Student: The target is a bacterial acyl carrier protein, and its most distinctive residue is the conserved serine that carries the phosphopantetheine arm. An 88-residue minibinder is modelled over that serine.

The target: MSTTAVPATDIKASVKEYILTKFLPGEDPNMLEDTTPLITGGVLDSISTVELVSFLEEQYGVEFEAHEMSADYLDTLDQIAATVQSKSA

The starting binder: SAAAAAAAAAASAERRALLRKLLDAIDKKGGSEEEKERDRFHVAFIFDFLNNPGVPESVVEKFLRIFGFKSYEEFEAEIEKIKRELLQ

Modelled complex:
């Protein structure tokens, strides 16, 4: 842990911009809060979840496993940031 | 028309009911929770892929890597299996 970790706020900001641009073009950015349910709220389906994971892997140099493709890991910006930080450790 | 929209909604509801039956079958299999989560997403992705013909090749390639498919032929075999189950 001697290297600087990416702050959760930076991850959430980048992911929020990606989701708004890619999946919610023209939507009010304020609808997407840190705790807004993405998968269980219908913002992401299975295809867009893979697109999101591809973005996360490319941006942060992490690798996702099949069981992590779920609402347990990816349902909110808070969860996504925590999952990325956990995998970057 | 209203009749056509109602028929499309009913067909969509029927397909989603079949998907839920497949997901329930996965829940009832033996195996770890990790295997079940993997299997649930796997089935959901194939279902969505079959209903969305414009899925980019790069998205499919990412899915294949994450889920450990060694070839596109292996993926096609799984699609055929799921299609058979969904169409019965």
């Amino acid at each position: 842990m001697s290297t600087t970790a990416v702050p959760a706020t930076d991850i959430k900001a980048s992911v929020k911009e990606y989701i708004l641009t890619k999946f919610l073009p023209g939507e009010d950015p304020n609808m997407l809060e840190d705790t807004t349910p993405l998968i269980t709220g219908g913002v992401l389906d299975s295809i867009s979840t893979v697109e999101l994971v591809s973005f996360l892997e490319e941006q942060y140099g992490v690798e996702f496993e099949a069981h992590e493709m779920s609402a347990d890991y990816l349902d909110t910006l808070d969860q996504i940031a925590a999952t990325v930080q956990s995998k970057s450790a | 028309s209203a009749a056509a929209a109602a028929a499309a909604a009913a067909a969509s509801a029927e397909r989603r009911a079949l998907l839920r039956k497949l997901l329930d079958a996965i829940d009832k299999k033996g195996g770890s929770e990790e295997e079940k989560e993997r299997d649930r997403f796997h089935v959901a992705f194939i279902f969505d892929f079959l209903n969305n013909p414009g899925v980019p090749e790069s998205v499919v390639e990412k899915f294949l890597r994450i889920f450990g498919f060694k070839s596109y032929e292996e993926f096609e075999a799984e699609i055929e299996k799921i299609k058979r189950e969904l169409l019965q």

Tutor: That serine is the target's S46, beside a nonpolar patch of I47, V50, A66 and M69, bordered by acidic D45, E57 and D72. The binder meets it with its second and third helices and the loop between them. Every structure and binding effect here is computed, not measured.

Student: I'll compare each variant with the template, the best binder so far. Its E34 rests on the target's H67, and F63 grazes V50. With E34->K/F63->V, is the complex more or less stable?

Tutor: More stable, by prediction, so this becomes the template. K34 keeps the H67 contact and V63 settles against V50, though the binder's F67 leaves M69. Lysine may suit this acidic target and valine may fit better, but their effects can't be separated.

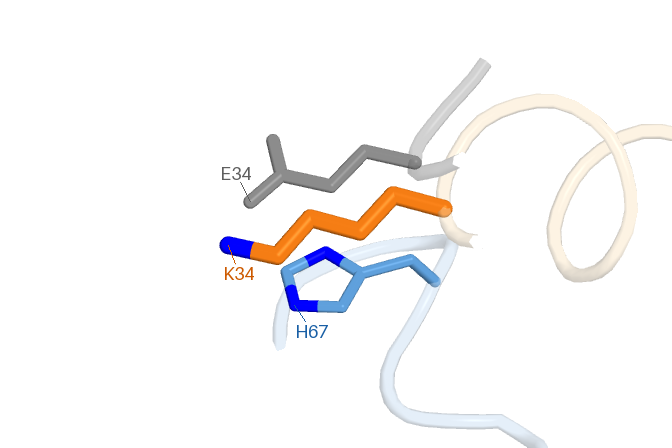
E34->K beside the target's H67, with the old side chain gray, the new one orange and target residues blue. Throughout, dashed lines are the polar contacts of just the one model drawn; the description keeps to bonds found in a majority of the models.

Student: In the binder's loop, N52 and V55 both touch the target's I47. Would you expect N52->R/V55->L to loosen the hold?

Tutor: Yes, the predicted hold loosens greatly. Both still touch I47, and R52 even gains a salt bridge to the target's D45, but the binder's I66 loses E65. Perhaps the bulkier loop shifts the binder.

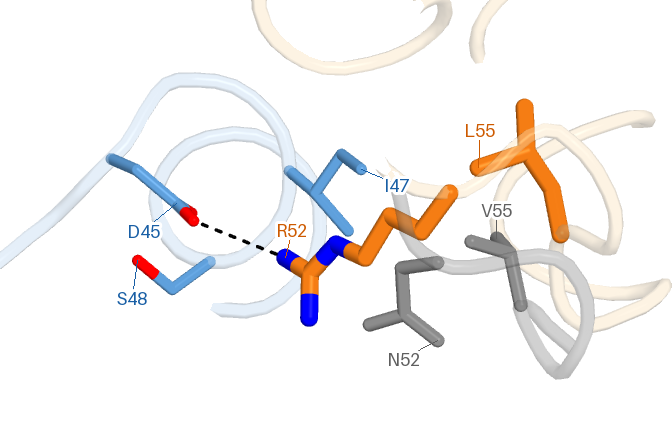
N52->R/V55->L near the target's D45, I47 and S48.

Student: The binder's R38 lies against the target's A66, and its I66 against E65, A66 and M69. Would R38->A/I66->L leave binding unaffected?

Tutor: No, predicted binding drops sharply. A38 still reaches A66, but L66 doesn't, and the binder's K62 loses S54. Either arginine's length or isoleucine's shape could matter.

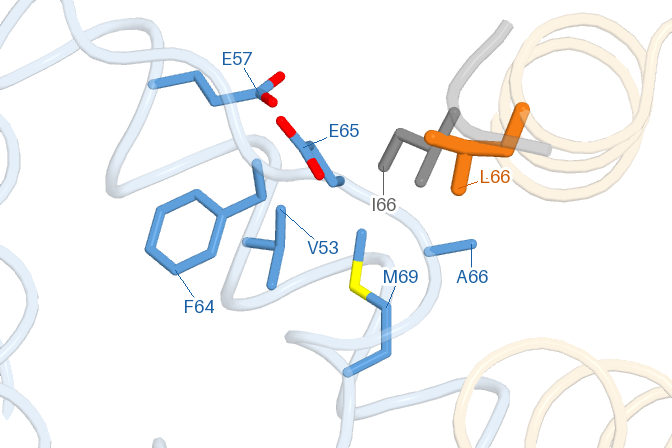
I66->L among the target's V53, E57, F64, E65, A66 and M69.

Student: The binder's E37 touches the target's H67 and S70, close to the like-charged D72. With R38 on A66 beside it, does E37->M/R38->F enhance binding?

Tutor: No, it greatly reduces predicted binding, and no reliable pose emerges. Any relief from repulsion may be outweighed by putting two greasy side chains at a polar rim.

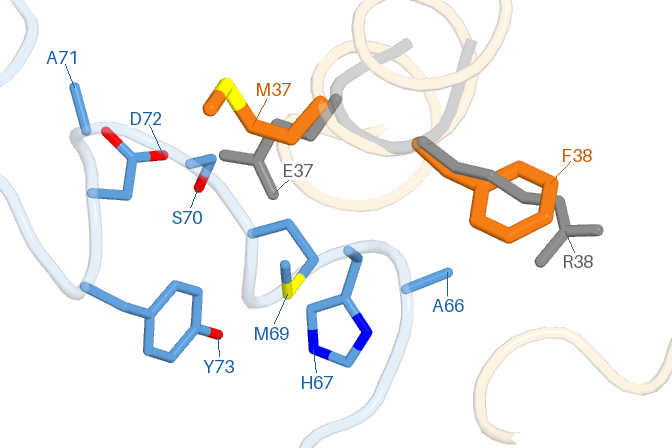
E37->M/R38->F laid onto the template's pose, near the target's A66, H67, S70 and D72.

Student: The binder's K34 touches H67. Its D48, near the target's D45, touches I47 and hydrogen-bonds to the side chain and backbone of S46. What does K34->L/D48->L do to affinity?

Tutor: It lowers predicted affinity steeply, leaving the binder's placement uncertain. Leucine's side chain can't make those hydrogen bonds, a plausible cause, though the lysine is gone too.

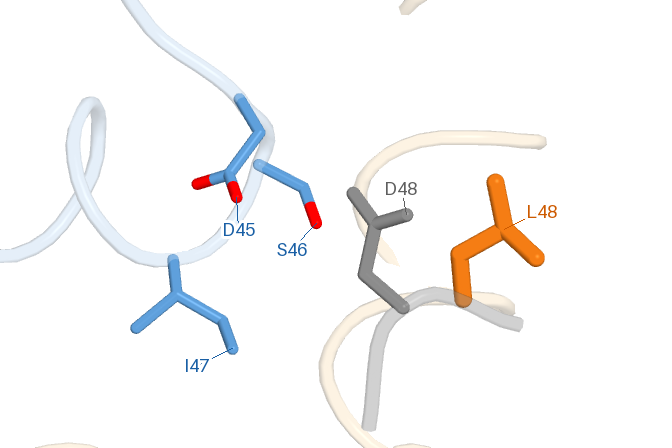
D48->L by the target's D45, S46 and I47.

Student: The binder's F41 covers the target's S46, T49, V50 and M69, while R38 meets A66. Does R38->Q/F41->Y bring stronger binding than the template's?

Tutor: No, predicted binding is far weaker, with no dependable pose. Tyrosine's hydroxyl may be hard to bury there, and glutamine lacks arginine's charge.

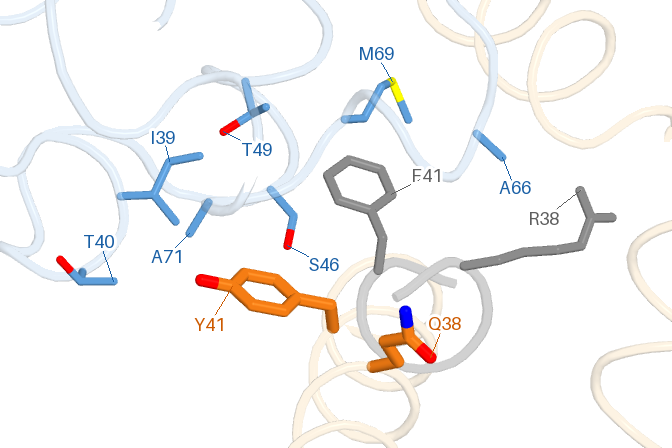
R38->Q/F41->Y near the target's S46, T49, A66 and M69.

Student: Take E37, by the target's H67, S70 and D72, and R38, on A66. Is the complex more or less stable with E37->D/R38->L?

Tutor: Much less stable in the model. D37 loses H67 and S70 yet stays near D72, seemingly keeping the repulsion without the packing. L38 still touches A66, but the binder's F41 loses T49.

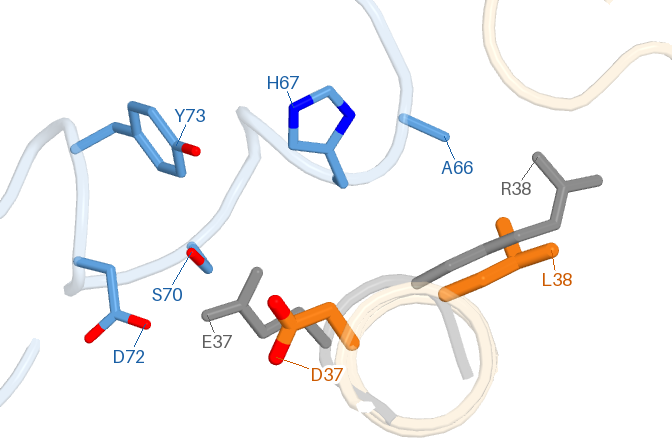
E37->D/R38->L near the target's A66, H67, S70 and D72.

Student: The binder's A3, in its first helix, has no lasting target contact, and its F67 touches the target's A66. Would A3->H/F67->A loosen the hold?

Tutor: Yes, the computed hold is far looser. Neither new residue engages the target, and the binder's F41 loses S46 and T49. I suspect the F67 ring helps brace the binding face.

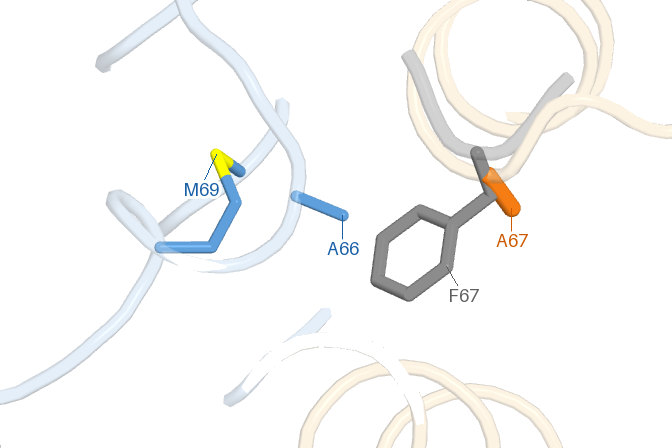
F67->A near the target's A66 and M69.

Student: The binder's K62 lies along the target's V50, S54 and E57, forming a salt bridge with E57, while E37 touches H67 and S70. Would E37->N/K62->E leave binding unaffected?

Tutor: No, predicted binding falls a long way, and the pose is unresolved. Glutamate at 62 would face E57 with the same charge, a likely penalty, though N37 may contribute.

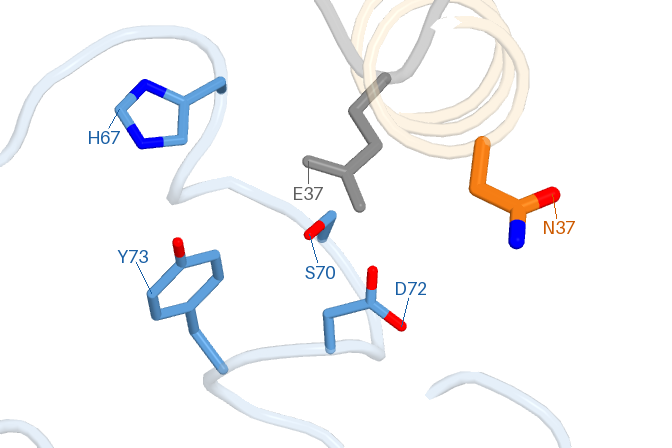
E37->N laid onto the template's pose, near the target's H67, S70 and D72.

Student: The binder's R65 also forms a salt bridge with E57, and F41 covers S46, T49, V50 and M69. Does F41->E/R65->Y enhance binding?

Tutor: No, predicted binding is greatly reduced, with no trustworthy placement. The pair puts a charge on a largely nonpolar patch and removes a salt bridge, and either could be costly.

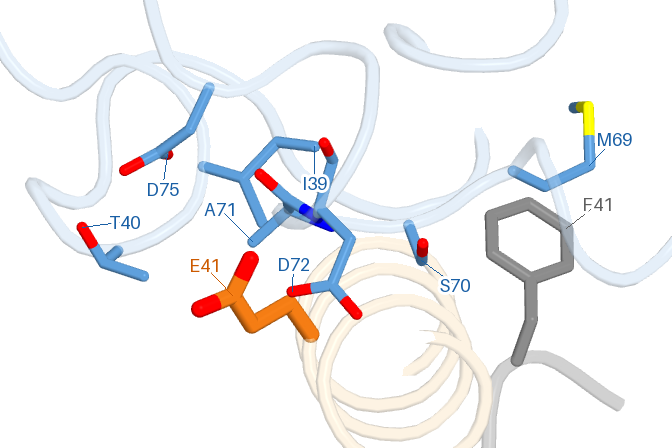
F41->E laid onto the template's pose, near the target's M69, S70, A71 and D72.

Student: What does F41->M/K62->Y do to affinity, given F41 on that patch and K62 on the target's V50, S54 and E57?

Tutor: Predicted affinity falls heavily, and the model finds no convincing pose. Methionine is nonpolar but lacks the flat ring, while tyrosine can't replace lysine's charge. Both may matter.

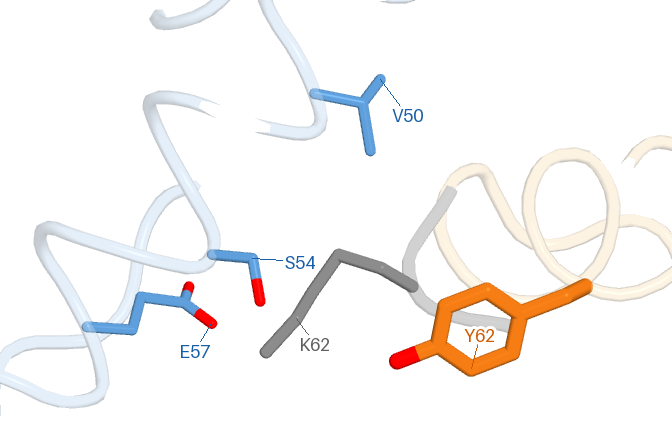
K62->Y laid onto the template's pose, by the target's V50, S54 and E57.

Student: The binder's V43 makes no regular target contact, and A44 only brushes the target's S46. Does V43->A/A44->K bring stronger binding?

Tutor: Yes, stronger binding is predicted, and both substitutions join the template. A43 stays clear of the target and K44 merely brushes S46, so contacts don't explain the gain. Added positive charge or a steadier helix might.

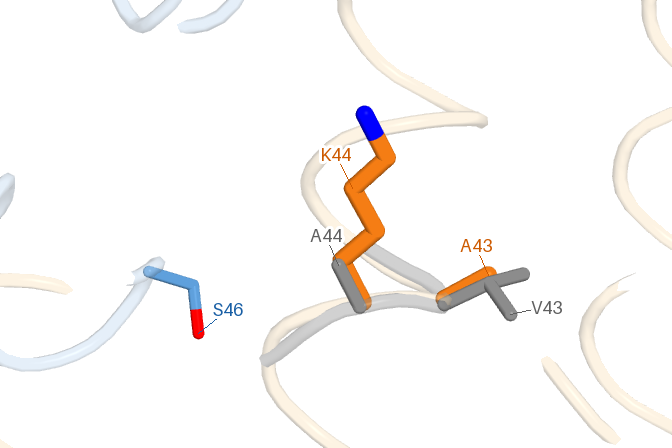
V43->A/A44->K near the target's S46.

Student: The binder's F45 covers the target's S46, I47 and V50, and K34 touches H67. Is the complex more or less stable with K34->N/F45->Y?

Tutor: Far less stable by prediction, with the binding geometry in doubt. A hydroxyl may fit poorly against I47 and V50, and losing lysine's charge may add to the cost.

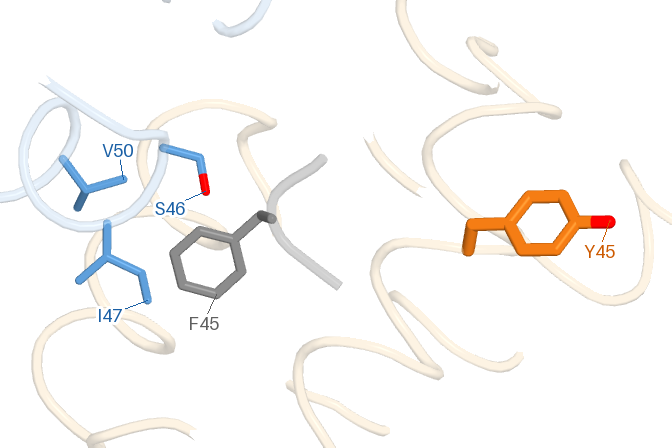
F45->Y laid onto the template's pose, by the target's S46, I47 and V50.

Student: The binder's E37 now touches H67, still near D72, and its I66 meets the target's E65, A66 and M69. Would E37->G/I66->L loosen the hold?

Tutor: Yes, the predicted loosening is large. G37 hardly reaches H67. L66 keeps its partners, but the binder's F41 loses T49, F45 loses V50 and K62 loses S54. Glycine may weaken the helix, and leucine may shift the fit.

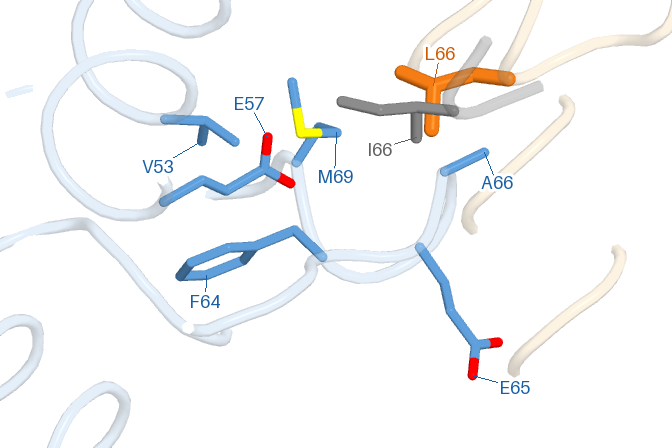
I66->L, from E37->G/I66->L, near the target's E65, A66 and M69.

Student: The binder's A7 stays off the target, while I66 has those same partners. Would A7->L/I66->L leave binding unaffected?

Tutor: No, predicted binding drops, though less severely. L7 makes no lasting contact and L66 keeps its partners, yet F41, F45 and K62 suffer the same losses. That repetition points toward L66, without isolating it.

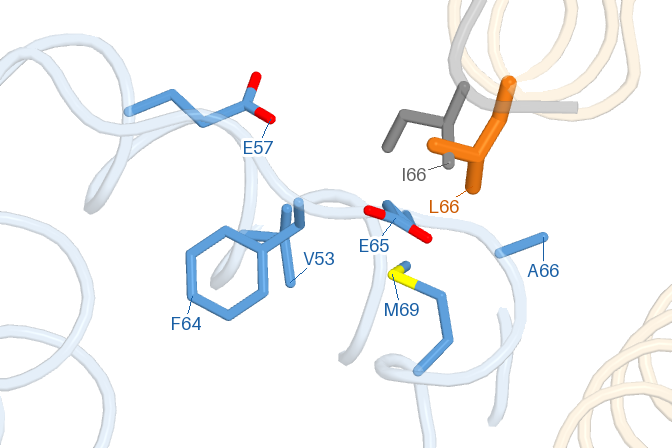
I66->L, from A7->L/I66->L, near the target's E65, A66 and M69.

Student: The binder's I46 has no persistent target contact either. With I66 on E65, A66 and M69, does I46->L/I66->L enhance binding?

Tutor: No, it strongly reduces computed binding. L46 stays off the target, L66 loses A66, and again F41 loses T49 and F45 loses V50. Isoleucine's branching at 66 seems to help seat the whole face.

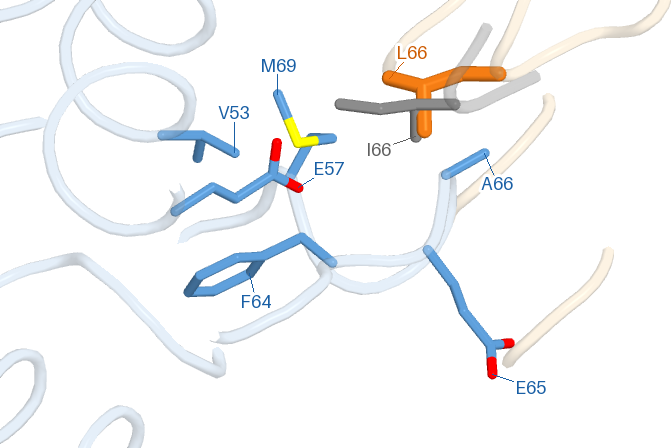
I66->L, from I46->L/I66->L, near the target's E65, A66 and M69.

Student: The binder's P53, in the loop, doesn't engage the target, while E37 touches H67 near D72. What does E37->G/P53->E do to affinity?

Tutor: It lowers predicted affinity greatly, and no clear pose remains. Adding glycine and removing proline could both make the binder floppier, though there are no dependable contacts to judge by.

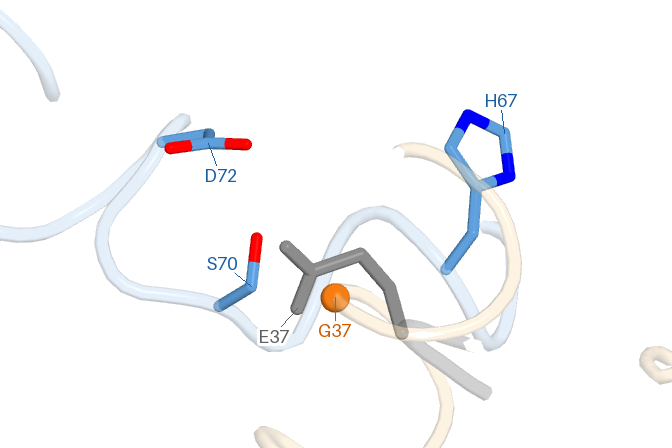
E37->G laid onto the template's pose, near the target's H67, S70 and D72.

Student: Which design is best overall?

Tutor: The one carrying E34->K/V43->A/A44->K/F63->V. It is predicted to bind far better than the start, with a confidently modelled interface.

Its sequence: SAAAAAAAAAASAERRALLRKLLDAIDKKGGSEKEKERDRFHAKFIFDFLNNPGVPESVVEKVLRIFGFKSYEEFEAEIEKIKRELLQ

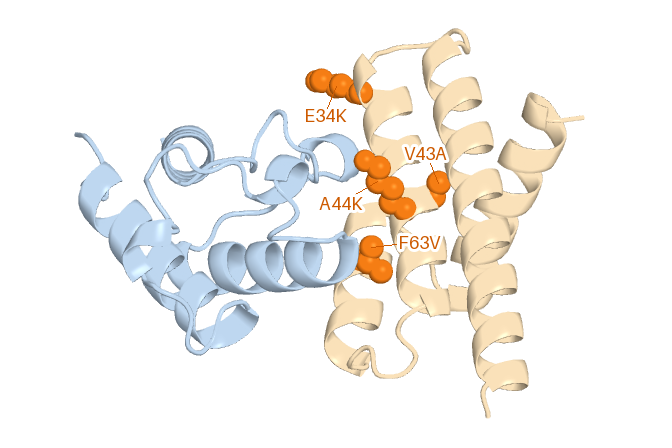
The whole final complex, with the target pale blue, the binder pale orange and side chains that differ from the start as orange spheres.

Student: So what does this target want from a binder?

Tutor: The predictions favor a closely fitted nonpolar center. The binder's F41 and F45 cover the target's S46 and V50, V59 and V63 add to the packing on V50, and I66 and F67 meet the target's A66, with I66 also on M69. Around that, they favor D48 hydrogen-bonding to the target's S46, compact N52 and V55 on I47, and K62 paired with E57. At the rim, they favor long charged side chains: the binder's K34, R38 and even E37, despite the target's nearby D72.

They disfavor variants that replace those phenylalanines, even with tyrosine, put leucine at 66, enlarge the loop residues, shorten or neutralize the rim, or remove the partners of the target's S46 and E57. Since every substitution comes paired with another, each single-position preference remains an inference.